User: A phenylalanine juts from a helix of the DUF982 domain-containing protein from unclassified Chelativorans. That protein is the target of a minibinder.

Target: MYNPSAKTVLHSVFTGMQIGAWSEPVLIRIGGPGGATDNVDSALEAIQVLVHQWPVHGGALHAEALAICFDVVDGNPDIEAARAAFIAAAEEADILA

Starting binder: QKKKKSKLSKRFFRLIKKLIKLARKKGRKAFAEIIARVFDKYGNQGLTGEEILMKIYEEAKKA

Predicted complex (target, then binder):
Amino acid sequence: MYNPSAKTVLHSVFTGMQIGAWSEPVLIRIGGPGGATDNVDSALEAIQVLVHQWPVHGGALHAEALAICFDVVDGNPDIEAARAAFIAAAEEADILA
Amino acid sequence: QKKKKSKLSKRFFRLIKKLIKLARKKGRKAFAEIIARVFDKYGNQGLTGEEILMKIYEEAKKA
């Protein structure tokens, strides 16, 4: 397995948004019923959504999903657990499509 | 076929990298509690994603 330098790893993550890619996209509807759906394909992408686009009534599942997604981006291999946590957070927020 | 998503900014990613180091030190449960406090305080203030990540970073440094 290739172990790139810190600079190489940073460039790869910056351009790819593929860190922590899970098996199937999670579909969310940010505006709730009637809103457009968005695909969330990875733990890194989930961090962006959980921080920037999440409804203002976050919750325990929102915080847990964000923490788990950070662990996966750090290298925790339990990517499908992060996907499940993100789904649970989306259900809590009423934006799961 | 998947459509491209919005571009991740360099600043946003730099903050993620800093937060990963703090999350590693705190452990998952403590980090989740920090996140919850930040969103309780700042979630309704119209902050950007980078500003929210900075608030999480600042909160994590307090403990």

How do the two meet?

Model: Every structure and outcome here is computed, with no binding measured. The binder's first two helices gather around that residue, the target's Phe70, while its N-terminal loop reaches the target's Met17 and Glu45. Each mutant is made from the running best and compared with it.

User: The binder's loop residue Leu8 rests against target Met17. Would Leu8 to Met strengthen binding?

Model: Yes, it is predicted to, and this becomes the running best. Met8 keeps target Met17 and adds Leu44 and Gln48, probably because its longer, flexible chain reaches further.

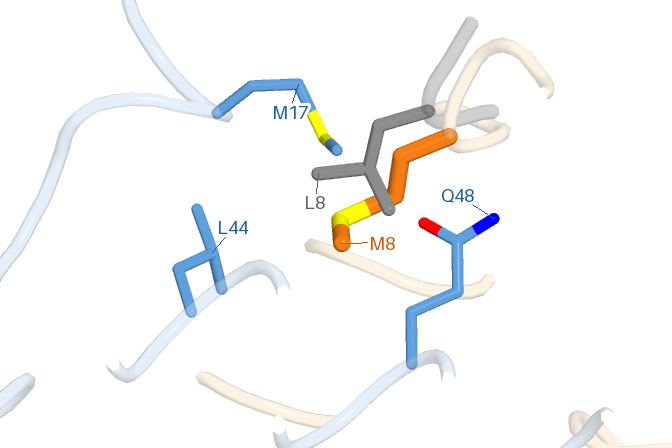
Leu8 to Met beside target Met17, Leu44 and Gln48, with the old side chain gray, the new one orange and target residues blue. The close-ups each come from a single predicted structure, whose polar contacts are dashed; the text goes by what most predictions agree on, which may be fewer bonds.

User: Ala36, in the binder's second helix, grazes target Ala63. Does Ala36 to Glu reduce the hold?

Model: Yes, the predicted hold drops sharply, and no reliable pose emerges. A carboxylate may be unwelcome beside a nonpolar patch and the target's acidic Glu64.

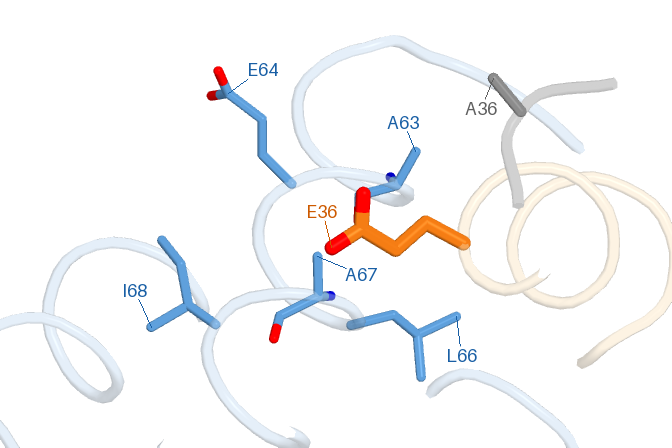
Ala36 to Glu, overlaid on the earlier pose, near target Ala63, Glu64 and Ala67.

User: In the same helix, Arg28 lies against target Ala67 and Ile68 and forms a salt bridge with Asp71. Is Arg28 to Pro an improvement or a liability?

Model: A severe predicted liability, leaving the placement uncertain. Proline cannot make the salt bridge and may also disturb the helix.

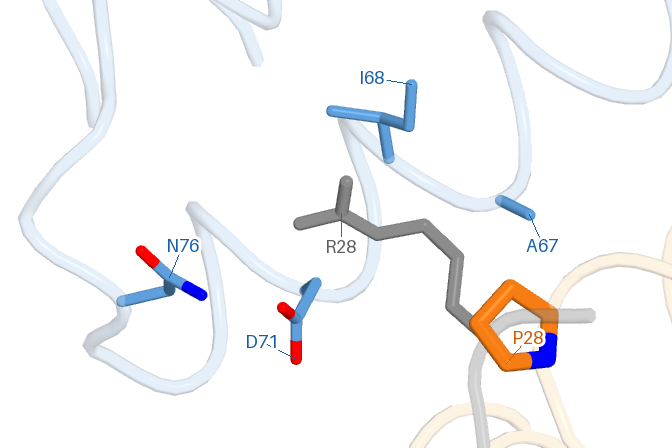
Arg28 to Pro near target Ala67, Ile68 and Asp71.

User: Ile20, in the binder's first helix, contacts target Val73 and Asp74. What affinity change is expected for Ile20 to Ala?

Model: None to speak of is expected. Ala20 touches both, plus target Phe70, though binder Ser6 loses a hydrogen bond to target Gln48. Bulk seems dispensable here.

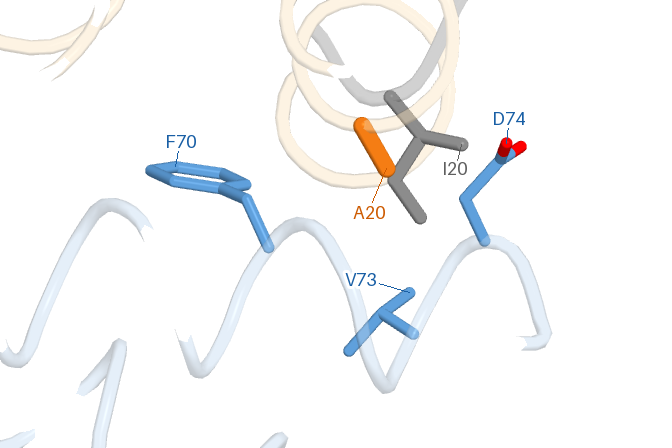
Ile20 to Ala beside target Phe70, Val73 and Asp74.

User: Binder Lys2 skims target Ala36, Thr37 and Asn39, Lys3 has no lasting contact, and second-helix Phe39 sits on target His62 and Leu66. Any penalty from combining Lys2 to Ile, Lys3 to Arg and Phe39 to Leu?

Model: None is predicted, and no bonus either. Ile2 finds no partner, Arg3 pairs with target Asp38, and Leu39 meets target His62 and Ala63. Gains and losses could be cancelling.

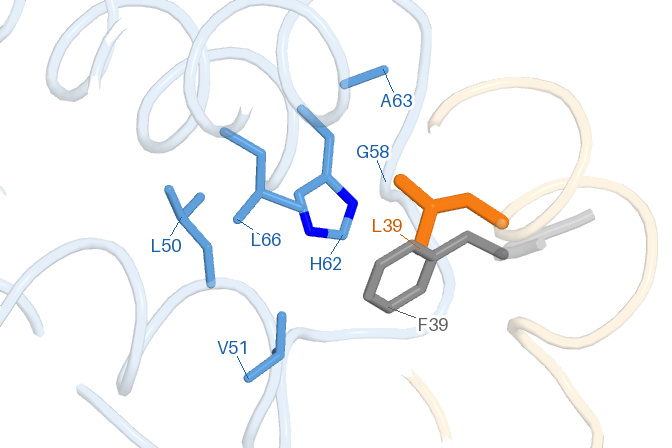
Phe39 to Leu near target His62, Ala63 and Leu66.

User: First-helix Phe12 covers target Gln48 and Val51. Would Phe12 to Met make binding stronger?

Model: No, predicted binding stays about the same. Met12 keeps only target Gln48, and the binder loses Ser6's hydrogen bond and Arg28's contact with target Ala67. Those losses apparently cost little.

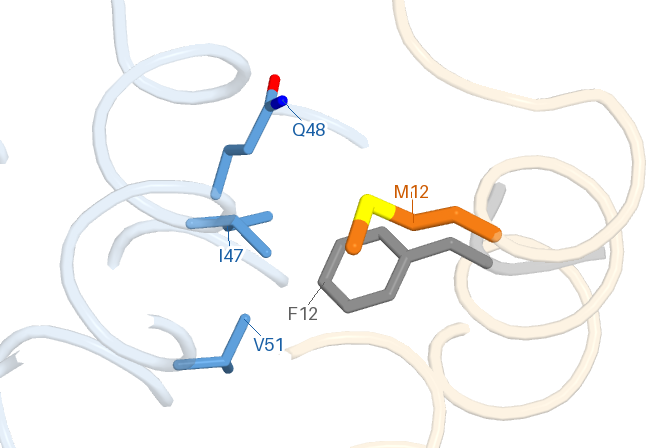
Phe12 to Met near target Ile47, Gln48 and Val51.

User: Binder Ala36 still just brushes target Ala63. Does Ala36 to Leu loosen the hold?

Model: No, the modelled hold is essentially unaffected. Leu36 settles against target Gly59 and Ala63, while binder Ser6, Met8 and Arg28 each give up a contact. Since leucine fits, glutamate's trouble is probably charge rather than size.

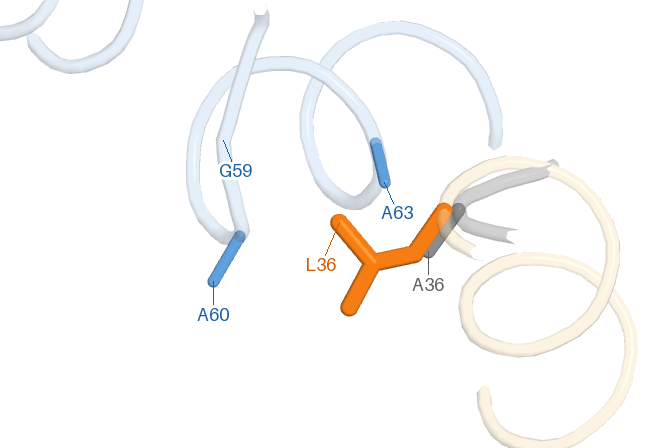
Ala36 to Leu beside target Gly59, Ala60 and Ala63.

User: The binder's Lys3, Lys17 and Ala30 make no stable target contacts. Do Lys3 to Phe, Lys17 to Ala and Ala30 to Lys together help or hurt?

Model: They improve predicted binding, and all three enter the running best. Phe3 nestles against target Ile30, Asp38 and Val49, while Ala17 and Lys30 stay off the interface. The ring may add a hydrophobic anchor, but its contribution is not isolated.

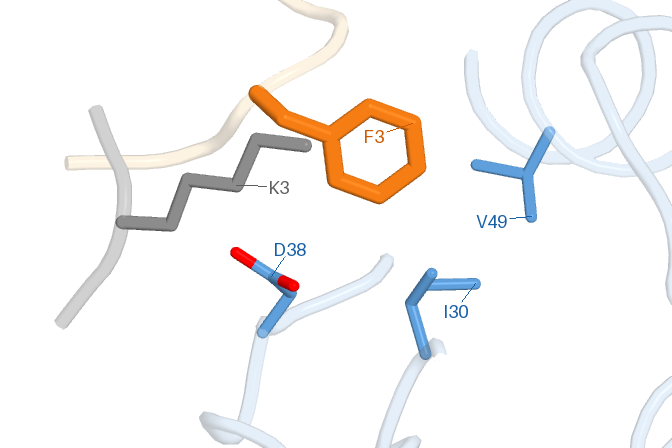
Lys3 to Phe, with the old binder overlaid on the new pose, beside target Ile30, Asp38 and Val49.

User: Binder Lys5 forms salt bridges with target Asp41 and Glu45, Phe12 covers target Gln48 and Val51, and Ile20 meets target Val73 and Asp74. What should Lys5 to Ile, Phe12 to Leu and Ile20 to Arg together do to affinity?

Model: A decrease is expected, with a shifted pose. Ile5 lies on target Gln48 and Val49, Leu12 hardly reaches target His52, and Arg20 hydrogen-bonds to the backbone of target Phe70 and Val72. Binder Arg28 gains a salt bridge to target Asp78, but those of Lys5 and Arg24 disappear, which may explain the decline. No single edit can be blamed.

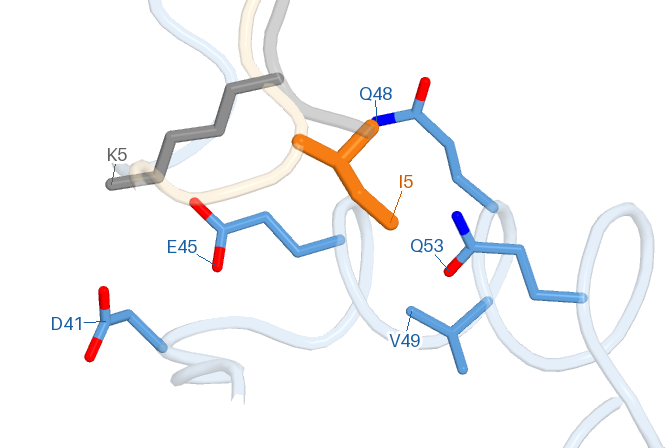
Lys5 to Ile near target Asp41, Glu45, Gln48 and Val49.

User: Binder Lys2 grazes target Asp38, Lys4 is free, and Phe39 now rests on target Val51 and His62. Is there a penalty for Lys2 to Met, Lys4 to Leu and Phe39 to Asn together?

Model: Yes, a predicted penalty. Met2 has no partner, Leu4 contacts target Glu45 and Gln48, and Asn39 touches target Gly58 and hydrogen-bonds to His62. Binder Lys5 loses both salt bridges, which the new contacts seemingly cannot offset.

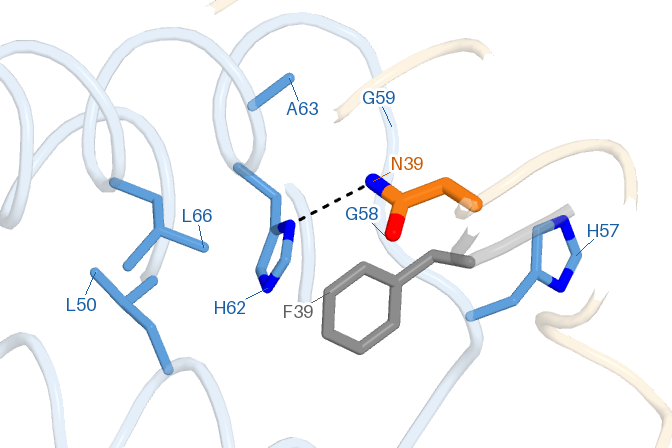
Phe39 to Asn near target Gly58, His62 and Leu66.

User: In this running best, Ala36 remains at the fringe of target Ala63. Would Ala36 to Glu strengthen binding now?

Model: No, predicted binding again weakens greatly, with no dependable pose. The same charge mismatch is the likely cause.

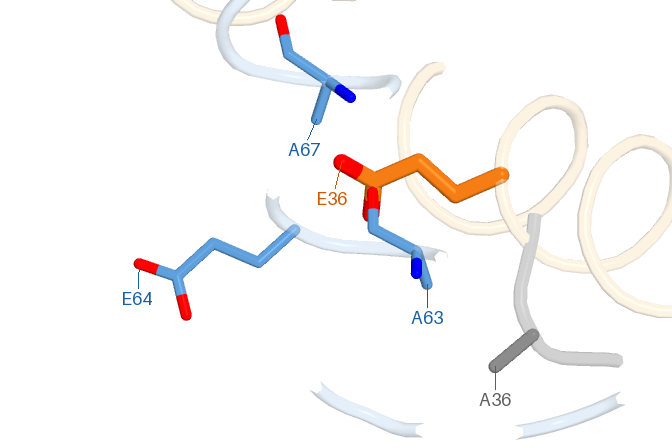
Ala36 to Glu, overlaid on the earlier pose, near target Ala63, Glu64 and Ala67.

User: Binder Met8 spans target Met17, Leu44 and Gln48. Does Met8 to Asn reduce the hold?

Model: No, the computed hold hardly changes. Asn8 hydrogen-bonds to target Gln48, and binder Phe13 gains a contact there, although Lys5 loses its salt bridges. Engaging that glutamine, as methionine also does, may matter more than being nonpolar.

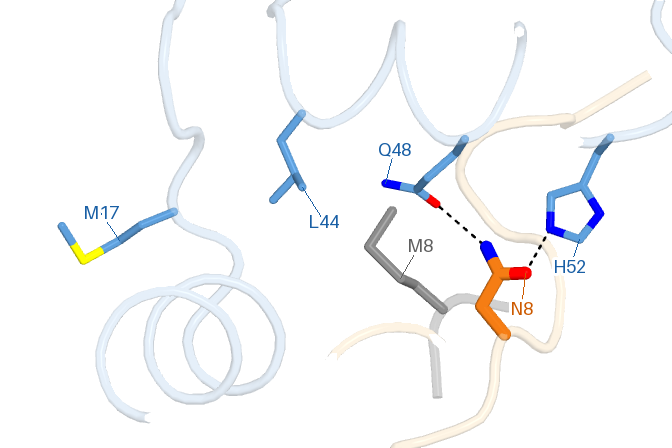
Met8 to Asn near target Met17, Leu44 and Gln48.

User: Besides Met8 on that patch, binder Arg28 holds target Ile68 and Asp71, and Ala32 skims target Ala63, Glu64 and Ala67. Are Met8 to Leu, Arg28 to Met and Ala32 to Leu jointly an asset or a liability?

Model: A large predicted liability, with no trustworthy placement. Met28, like proline, cannot form the salt bridge, Leu32 may crowd the target helix, and Leu8 undoes an earlier gain. Their shares cannot be separated.

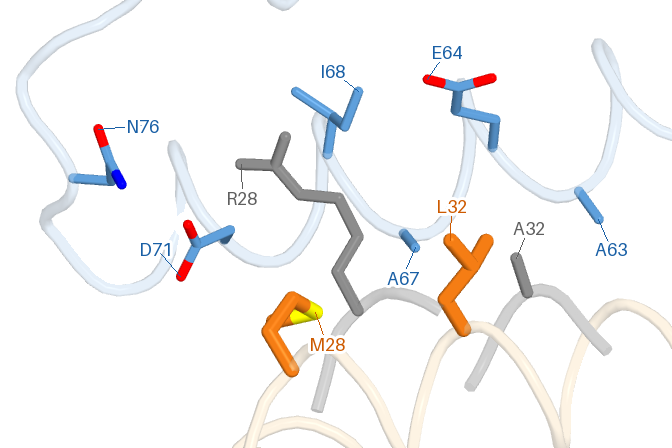
Arg28 to Met and Ala32 to Leu near target Ala63, Glu64, Ala67 and Asp71.

User: Binder Phe39 sits on target Val51 and His62. What affinity change is expected from Phe39 to Leu alone?

Model: A steep predicted decrease. The pose shifts, Leu39 loses steady contact, and binder Phe3 and Lys5 shed contacts too. The ring may steady this arrangement, but leucine was tolerated earlier among different loop residues, so context seems to matter.

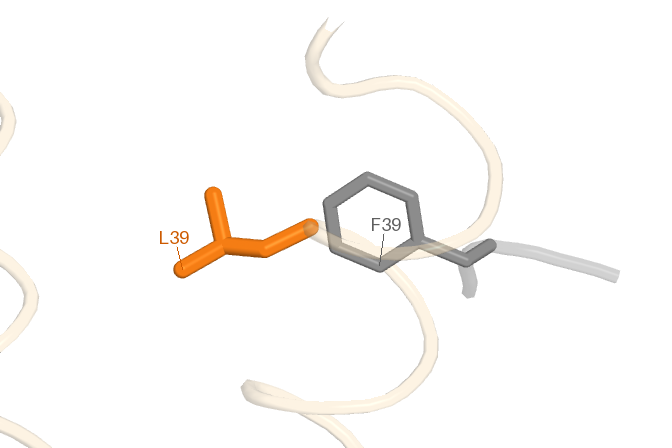
Phe39 to Leu, with the old binder overlaid on the new pose and no target residue close enough to draw.

User: Next door, binder Asp40 just reaches target Gly58. Any penalty from Asp40 to Ile?

Model: Yes, a heavy one is predicted, and the pose becomes uncertain. So slight a contact does not explain it, though a branched side chain might crowd the target's loop.

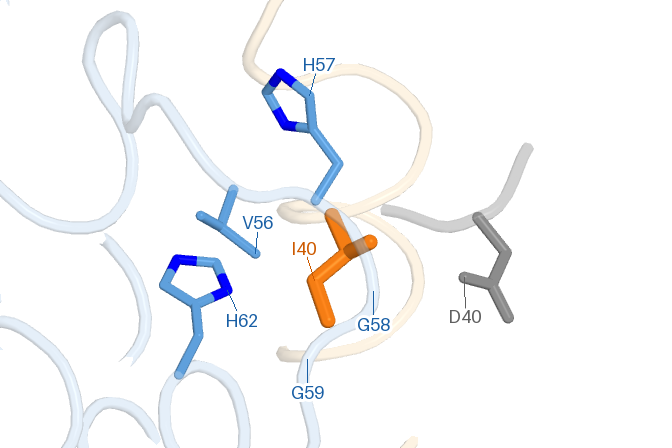
Asp40 to Ile, overlaid on the earlier pose, near target His57, Gly58 and Gly59.

User: Binder Lys2 lightly touches target Asp38. Would Lys2 to Arg give stronger binding?

Model: No, predicted binding is about level. Arg2 makes no lasting contact, probably because this end of the chain is mobile.

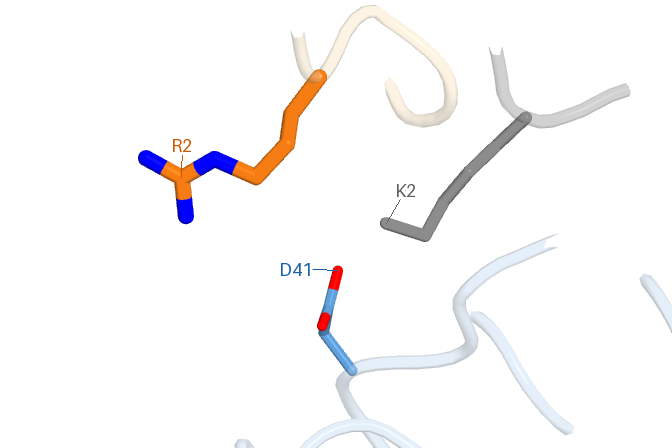
Lys2 to Arg, with the old binder overlaid on the new pose, near target Asp41.

User: From that same glancing contact, does Lys2 to His weaken the hold?

Model: No, the modelled hold is much the same. His2 also finds no steady partner, suggesting that charge matters little here.

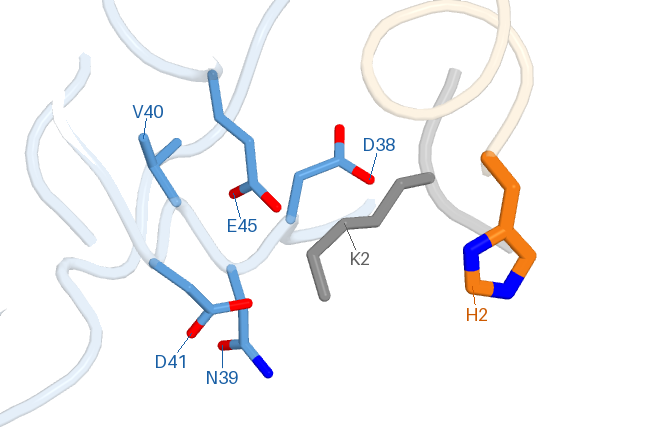
Lys2 to His near target Asp38, Asp41 and Glu45.

User: Does Phe39 to Asn alone, replacing the ring on target Val51 and His62, help or hurt?

Model: It hurts predicted binding. Asn39 hydrogen-bonds to the target's Gly58 backbone and His62, but binder Lys5 again loses its salt bridges. Despite new contacts elsewhere, polar bonds seem a poor substitute for the ring. This edit could account for the decline in the triple mutant that contained it.

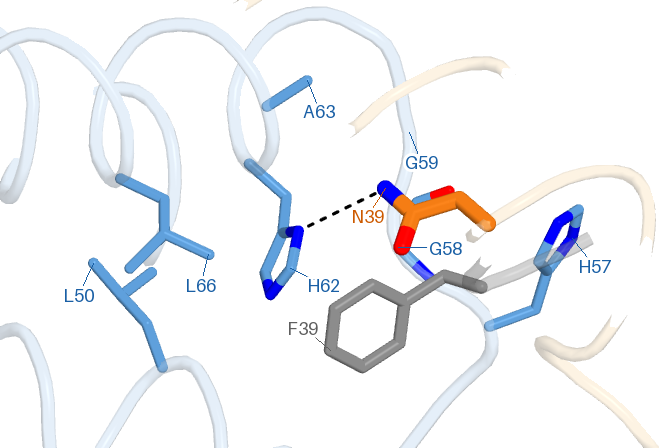
Phe39 to Asn near target Gly58, His62 and Leu66.

User: Which design is best overall?

Model: The one carrying Lys3 to Phe, Leu8 to Met, Lys17 to Ala and Ala30 to Lys. It has a confidently modelled interface and is predicted to bind better than the start.

Final binder: QKFKKSKMSKRFFRLIAKLIKLARKKGRKKFAEIIARVFDKYGNQGLTGEEILMKIYEEAKKA

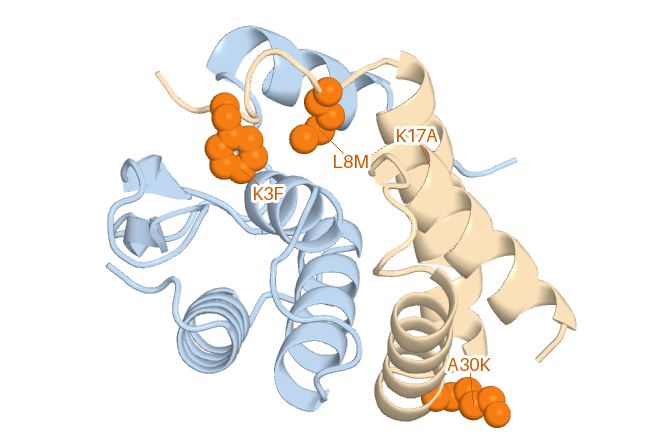
The final complex, with the target pale blue, the binder pale orange and the changed side chains as orange spheres.

User: What does this target want from a binder?

Model: The predictions favor a nonpolar core bordered by positive charges. Binder Ile16, Leu19 and Phe31 surround target Phe70, with binder Ile35 close by and Arg24 paired with target Asp74, though none of these is edited. The strongest cases are for keeping binder Arg28 opposite target Asp71 and, in the final design, the ring of Phe39 on target Val51 and His62.

In the binder's loop, they favor methionine over leucine at position 8, where asparagine does about as well, and tentatively Phe3 against target Ile30 and Val49. Lys5 suits target Asp41 and Glu45, though its salt bridges can be lost without cost. Position 2 is permissive, 12 accepts methionine, 20 alanine and 36 leucine.

They disfavor glutamate at binder position 36, proline at 28, isoleucine at 40, and shrinking Phe39 in the final design. Bulk at position 32 is also suspect, though it appears only alongside other edits.